This site mixes nonpolar side chains with lysines and an arginine, spread over β-strands and neighbouring loops. The chemical problem is to cover a greasy surface without stranding the charges and backbone groups beside it. The target is a T9SS type A sorting domain-containing protein from Chryseobacterium, possibly just one domain of it, and the binder is an antibody Fv.

Target: MPPGEANQEKATFNVFPNPVAKGNTLYFNRAQGYELYDMSGKLTKKEKNALTIPTSELSSGIYVMKTTDGYTKRIIVK

Starting binder: VH: QVQLQESGPGLVAPSQSLSITCTVSGFSSTNPAGNWVRQPPGKGLEWLGMIFLFDYTEYNSALKSRLSISKDNSKSQVFLKMNSLHTDDTARYYCARVYGNGMAYWGQGTTLTVSS VL: DIVLTQSPASLSASVGETVTITCRASGNYDGFMAWYQQKQGKSPQLLVYSDDKLADGVPSRFSGSGSGTQYSLKINSLQPEDFGSYYCQHIDDDTDTFGGGTKLEIK

Every structure and outcome here is computed, and none is measured in an assay. Numbering is sequential along each chain and follows no antibody scheme. Binder residues are labelled heavy-chain or light-chain, and the residues they contact are the target's. Each mutant is built on the running best, initially the starting binder.

## Mutant 1

The substitutions are heavy-chain Tyr56Glu/light-chain Thr95Trp. The tyrosine, in CDR-H2, lies across the target's Val64, Thr72, Lys73 and Arg74 and hydrogen-bonds to the Arg74 backbone. The threonine, in CDR-L3, bonds to Arg74 through its own backbone.

With both present, the binder's hold is predicted to loosen. The glutamate reaches only Thr72, and the tryptophan merely grazes Arg74. New polar contacts elsewhere apparently cannot compensate, though either substitution could be responsible.

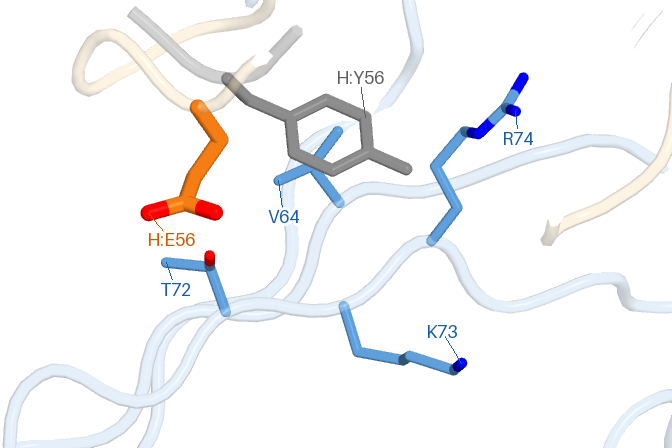
Heavy-chain Tyr56Glu with target Val64, Thr72, Lys73 and Arg74; close-ups show the old side chain gray, the new one orange and target residues blue. Here and below, any dashes link polar atoms that lie close in one sampled model; the text goes by what most predictions agree on, which may be fewer bonds.

## Mutant 2

In light-chain Asp30Ile/Asp94Glu, the first aspartate, in CDR-L1, rests against Pro19, while the second, in CDR-L3, only brushes Arg74.

The predicted consequence is a gain in binding, and this becomes the running best. The isoleucine keeps the Pro19 contact, and the glutamate forms a salt bridge with Lys73. A nonpolar partner plausibly suits proline, and the longer acid has more reach, but their contributions cannot be separated.

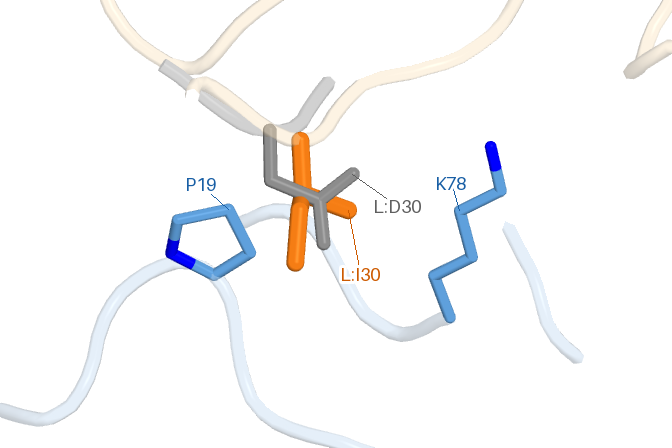
Light-chain Asp30Ile with target Pro19 and Lys78.

## Mutant 3

Heavy-chain Phe54Ile/Tyr56Leu replaces two CDR-H2 rings, one against Tyr37 and Lys66, the other spanning Val64 and Thr72 through Arg74.

This mutant is expected to fall short of the running best. The isoleucine finds no stable partner, and the leucine keeps only Val64 and Thr72. Hydrophobicity alone seems insufficient, perhaps because branched side chains cover less than flat rings.

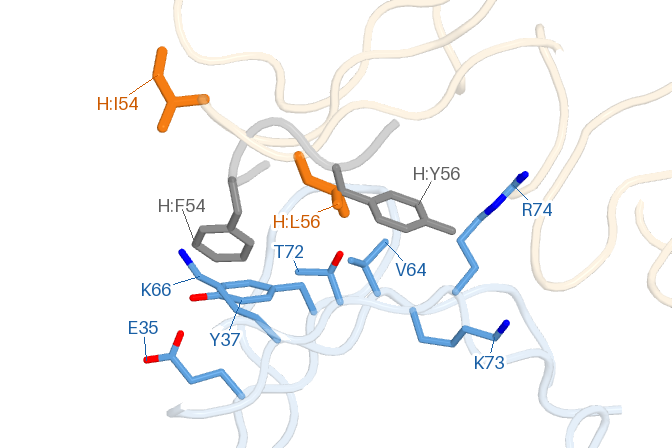
Heavy-chain Phe54Ile/Tyr56Leu with target residues including Tyr37, Val64, Lys66 and Arg74.

## Mutant 4

Light-chain Ile91Gly removes a CDR-L3 side chain that sits against Ile62.

Association is predicted to be disfavored relative to the running best. Glycine scarcely meets Ile62, and heavy-chain Tyr56 and light-chain Thr95 both lose their hydrogen bonds to Arg74. The isoleucine may therefore steady the surrounding interface as well as bury nonpolar surface.

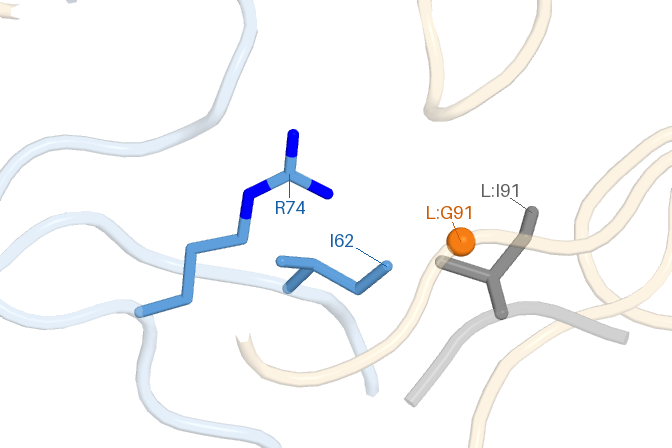
Light-chain Ile91Gly with target Ile62 and Arg74.

## Mutant 5

Heavy-chain Tyr56Asp/light-chain Glu94Gln changes the ring lying along Thr72 through Arg74 and the acid paired with Lys73.

Introducing the pair gives looser predicted binding. The aspartate holds only Thr72, the neutral glutamine cannot keep the salt bridge, and heavy-chain Phe52 leaves Tyr37, Met39 and Val64. Lost packing and lost charge pairing may both contribute.

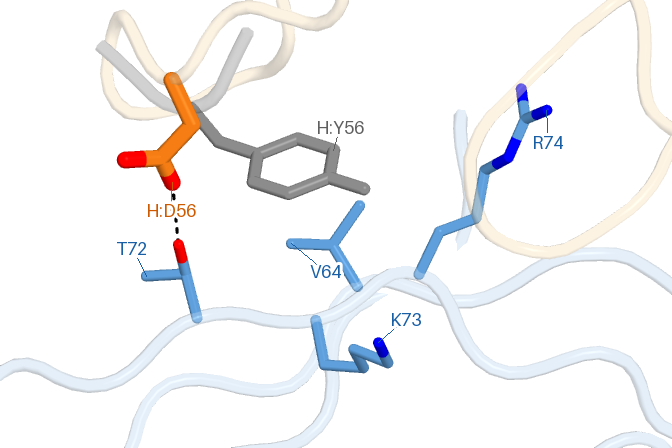
Heavy-chain Tyr56Asp with target Val64, Thr72, Lys73 and Arg74.

## Mutant 6

In light-chain Gly31Asn/Asp93Glu, the CDR-L1 glycine bonds to Lys78 through its backbone, while the aspartate touches Asn18 and pairs with Lys73.

Versus the running best, the mutant is predicted to bind worse. The asparagine meets Pro19 and Ile76, but both the Lys78 bond and the Lys73 salt bridge disappear. Keeping an acid evidently does not guarantee keeping its geometry, although the added bulk in CDR-L1 may matter too.

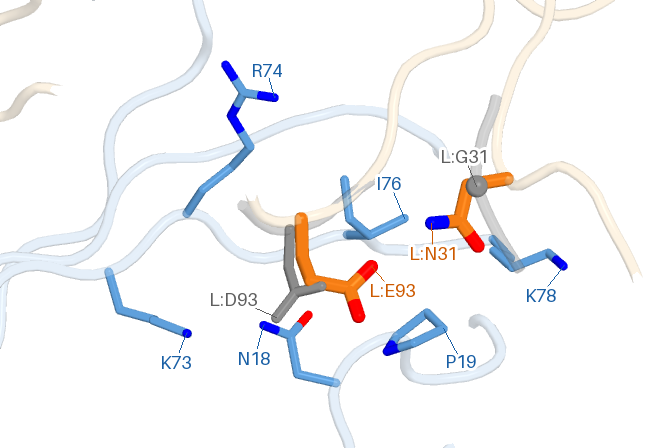
Light-chain Gly31Asn/Asp93Glu with target residues including Pro19, Lys73, Ile76 and Lys78.

## Mutant 7

Light-chain Phe32Asp/Asp51Val alters a CDR-L1 ring covering Ser60 through Ile62 and Ile76 through Lys78, along with the CDR-L2 acid paired with Lys78.

With these in place, the modelled hold loosens greatly. The new aspartate only skims Ile76, and the valine makes no lasting contact. Putting charge against a nonpolar patch while removing a lysine's counter-charge is probably costly on both counts.

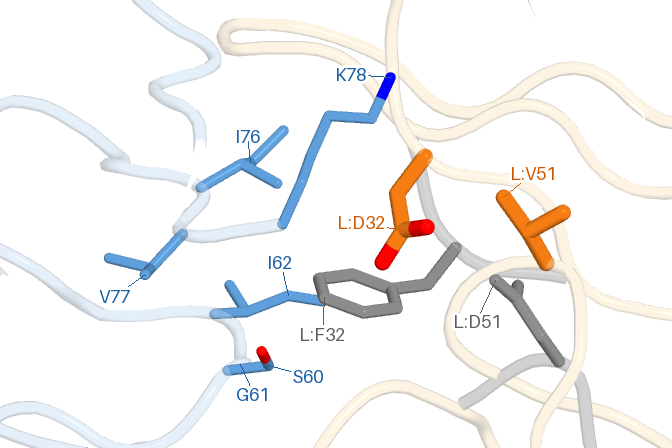
Light-chain Phe32Asp/Asp51Val with target residues including Ile62, Ile76 and Lys78.

## Mutant 8

Light-chain Gly31Leu/Asp92Gln changes two residues whose backbones hydrogen-bond to the target, at Lys78 and Arg74 respectively.

The computed consequence is a large loss of binding. Both bonds survive, although light-chain Thr95 lets go of Arg74 and heavy-chain Phe52 leaves Tyr37. These modest changes do not readily explain so large a drop.

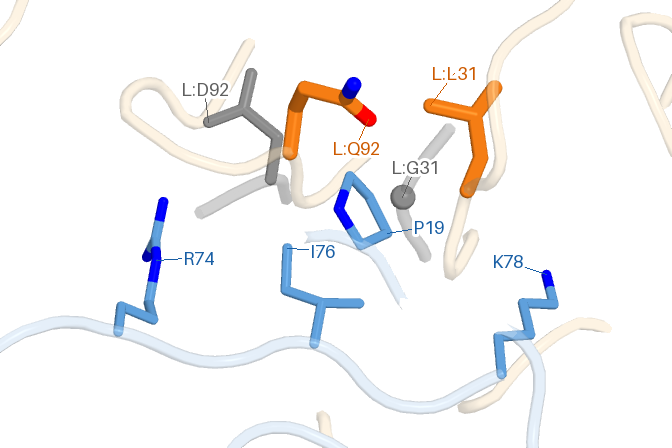
Light-chain Gly31Leu/Asp92Gln with target Pro19, Arg74, Ile76 and Lys78.

## Mutant 9

Light-chain Gly31Gln is a single substitution at the glycine whose backbone bonds to Lys78.

This mutant is expected to fall far short of the running best. The glutamine keeps that bond and touches Pro19 and Ile76, while light-chain Ile30 loses Pro19. All three replacements of this glycine occur in poorer mutants, suggesting that the loop needs its small size or backbone freedom.

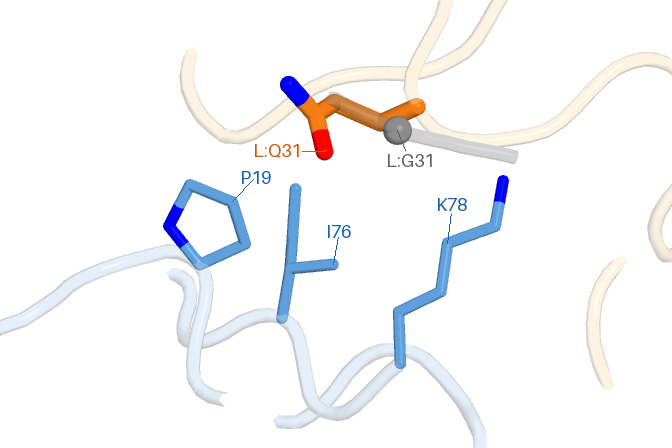
Light-chain Gly31Gln with target Pro19, Ile76 and Lys78.

## Mutant 10

Light-chain Phe32Ser changes only the ring covering the patch around Ile62 and Ile76.

Predicted association is disfavored relative to the running best. Serine hardly reaches Ile76 or Lys78, and heavy-chain Asn101 no longer rests against Ile62. Since no charge is added, the missing ring itself is the likely cause.

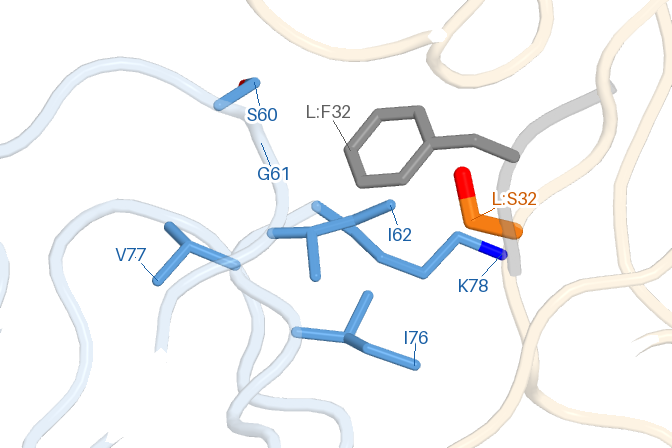
Light-chain Phe32Ser with target residues including Ile62, Ile76 and Lys78.

## Mutant 11

Heavy-chain Glu58Leu replaces a CDR-H2 acid that has no persistent target contact.

Introducing it gives tighter predicted binding, and it is carried into the running best. The leucine lies against Arg74. Arginine has a hydrocarbon stem as well as a charged tip, and with light-chain Asp96 already supplying a counter-charge, nonpolar cover may be the more useful addition.

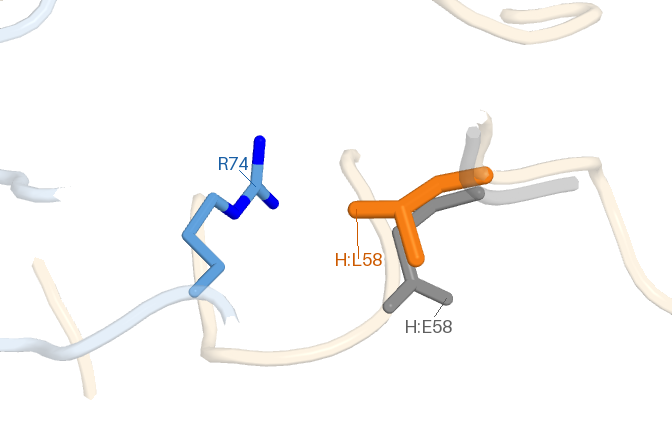
Heavy-chain Glu58Leu with target Arg74.

## Mutant 12

In heavy-chain Gly100Arg/light-chain Thr95Ser, the CDR-H3 glycine just brushes Met39, and the threonine's backbone bonds to Arg74.

Versus the running best, the mutant is predicted to bind better, so both substitutions are kept. The serine preserves the bond, the new arginine has no consistent partner, and heavy-chain Pro32 gains contact with Ser40. The contacts offer no clear explanation, and neither substitution can take the credit alone.

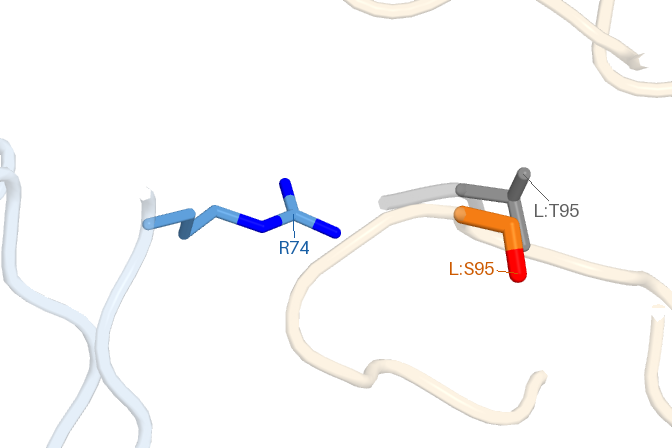
Light-chain Thr95Ser with target Arg74.

## Mutant 13

Heavy-chain Leu58Asp/light-chain Tyr29Val changes the leucine against Arg74 and a CDR-L1 ring against Asn18 and Pro19.

With both present, the hold is predicted to loosen sharply. The aspartate forms a salt bridge with Arg74, while the valine loses both of the ring's partners and light-chain Tyr71, in the framework, loses its hydrogen bond to Lys78. The new ion pair apparently cannot offset these losses, though neither substitution is isolated.

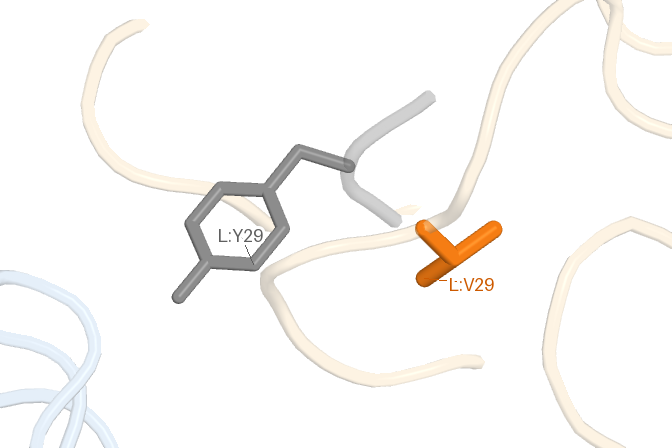
Light-chain Tyr29Val, with the old binder laid onto the new pose and no target residue near enough to draw.

## Mutant 14

Heavy-chain Tyr56Phe removes the hydroxyl from the ring that spans Val64 and Thr72 through Arg74 and bonds to the Arg74 backbone.

The computed consequence for binding is little difference, and the running best stands. Phenylalanine keeps all the packing without the hydrogen bond. Alongside the glutamate, leucine and aspartate mutants, this suggests that the ring matters more than its hydroxyl.

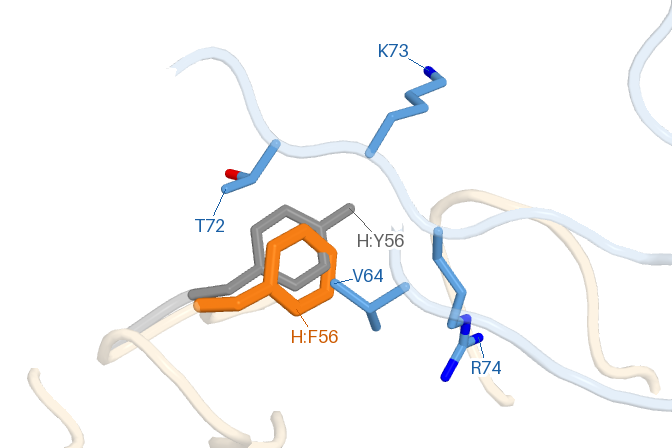
Heavy-chain Tyr56Phe with target Val64, Thr72, Lys73 and Arg74.

## Mutant 15

In heavy-chain Leu53Phe/light-chain Ile91Val, the leucine touches Tyr37 and Gly41, and the isoleucine touches Ile62.

This mutant is expected to roughly equal the running best and is not carried forward. The phenylalanine trades Tyr37 for Ser40, and the valine still reaches Ile62, where glycine barely does. Both positions seem to accept another nonpolar residue, unless opposing effects cancel.

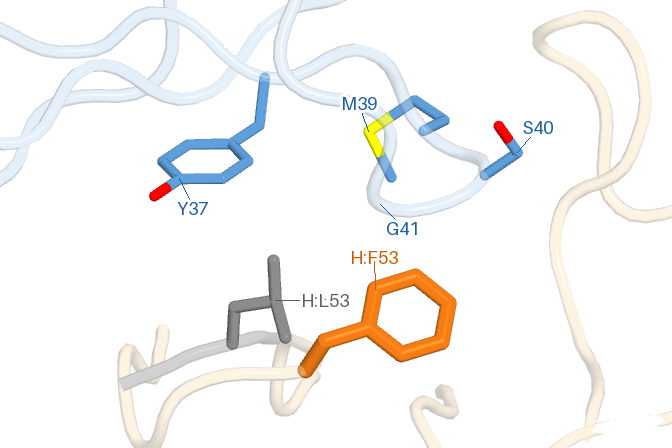
Heavy-chain Leu53Phe with target Tyr37, Met39, Ser40 and Gly41.

## Mutant 16

Heavy-chain Phe52Tyr adds a hydroxyl to the CDR-H2 ring set against Tyr37, Met39 and Val64.

Predicted association is about on par with the running best, which is retained. The tyrosine keeps those contacts and adds a hydrogen bond to the Asp38 backbone. That bond may only repay the cost of taking the hydroxyl out of water.

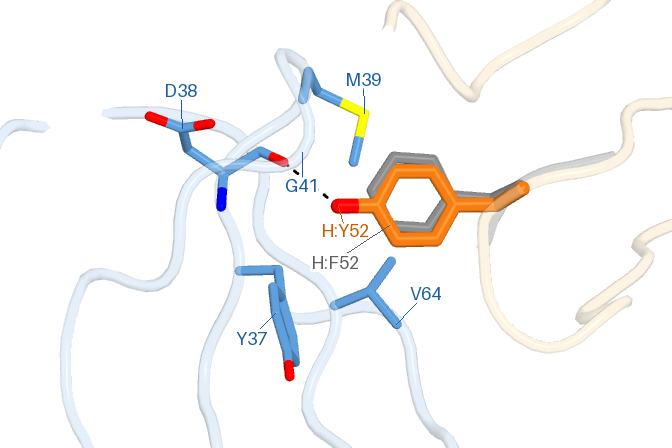
Heavy-chain Phe52Tyr with target residues including Tyr37, Asp38, Met39 and Val64.

## Mutant 17

Heavy-chain Ser29Leu/Tyr56Phe pairs a change at a CDR-H1 serine that has no regular target contact with removal of the hydroxyl bonded to Arg74.

Introducing both leaves predicted binding about steady, and neither is kept. The phenylalanine packs as it does in mutant 14, and the leucine also fails to engage the target, probably explaining why it adds nothing evident.

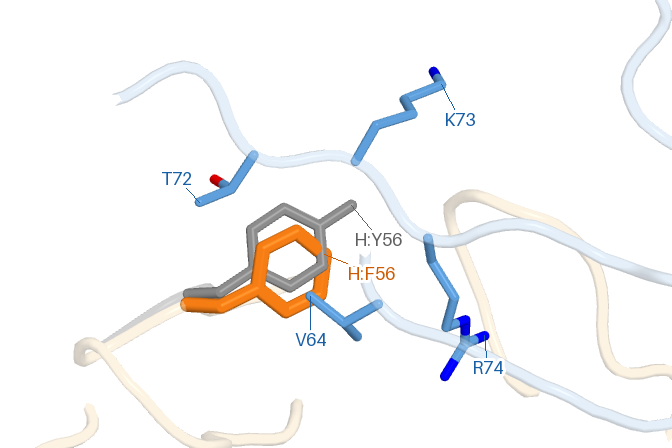
Heavy-chain Tyr56Phe with target Val64, Thr72, Lys73 and Arg74.

## What the target wants

The overall best is mutant 12, carrying heavy-chain Glu58Leu/Gly100Arg and light-chain Asp30Ile/Asp94Glu/Thr95Ser. It is predicted to bind far better than the starting binder, and its interface is modelled with confidence.

Final binder: VH: QVQLQESGPGLVAPSQSLSITCTVSGFSSTNPAGNWVRQPPGKGLEWLGMIFLFDYTLYNSALKSRLSISKDNSKSQVFLKMNSLHTDDTARYYCARVYRNGMAYWGQGTTLTVSS VL: DIVLTQSPASLSASVGETVTITCRASGNYIGFMAWYQQKQGKSPQLLVYSDDKLADGVPSRFSGSGSGTQYSLKINSLQPEDFGSYYCQHIDDESDTFGGGTKLEIK

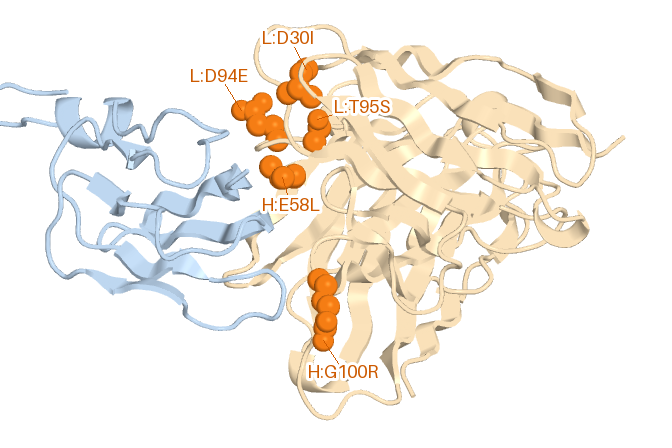
The final complex, with the target pale blue, the binder pale orange and side chains that differ from the start as orange spheres.

The predictions favor aromatic cover for the target's strands: light-chain Phe32 over Ile62 and Ile76, heavy-chain Phe or Tyr at 52 against Tyr37, Met39 and Val64, and either ring at heavy-chain 56 along Thr72 through Arg74. Heavy-chain Phe54 and light-chain Tyr29 also look worth keeping, though both are changed only in pairs. Aliphatic side chains suit light-chain 91, against Ile62, and heavy-chain 58, against Arg74.

Around this core, the favored design pairs the target's bases with light-chain acids: Asp93 and Glu94 for Lys73, Asp96 for Arg74, and Asp51 for Lys78. Light-chain 31 is best left as glycine. The predictions argue against adding a side chain there, shrinking the contact rings, or giving up nonpolar packing for an extra hydrogen bond or salt bridge.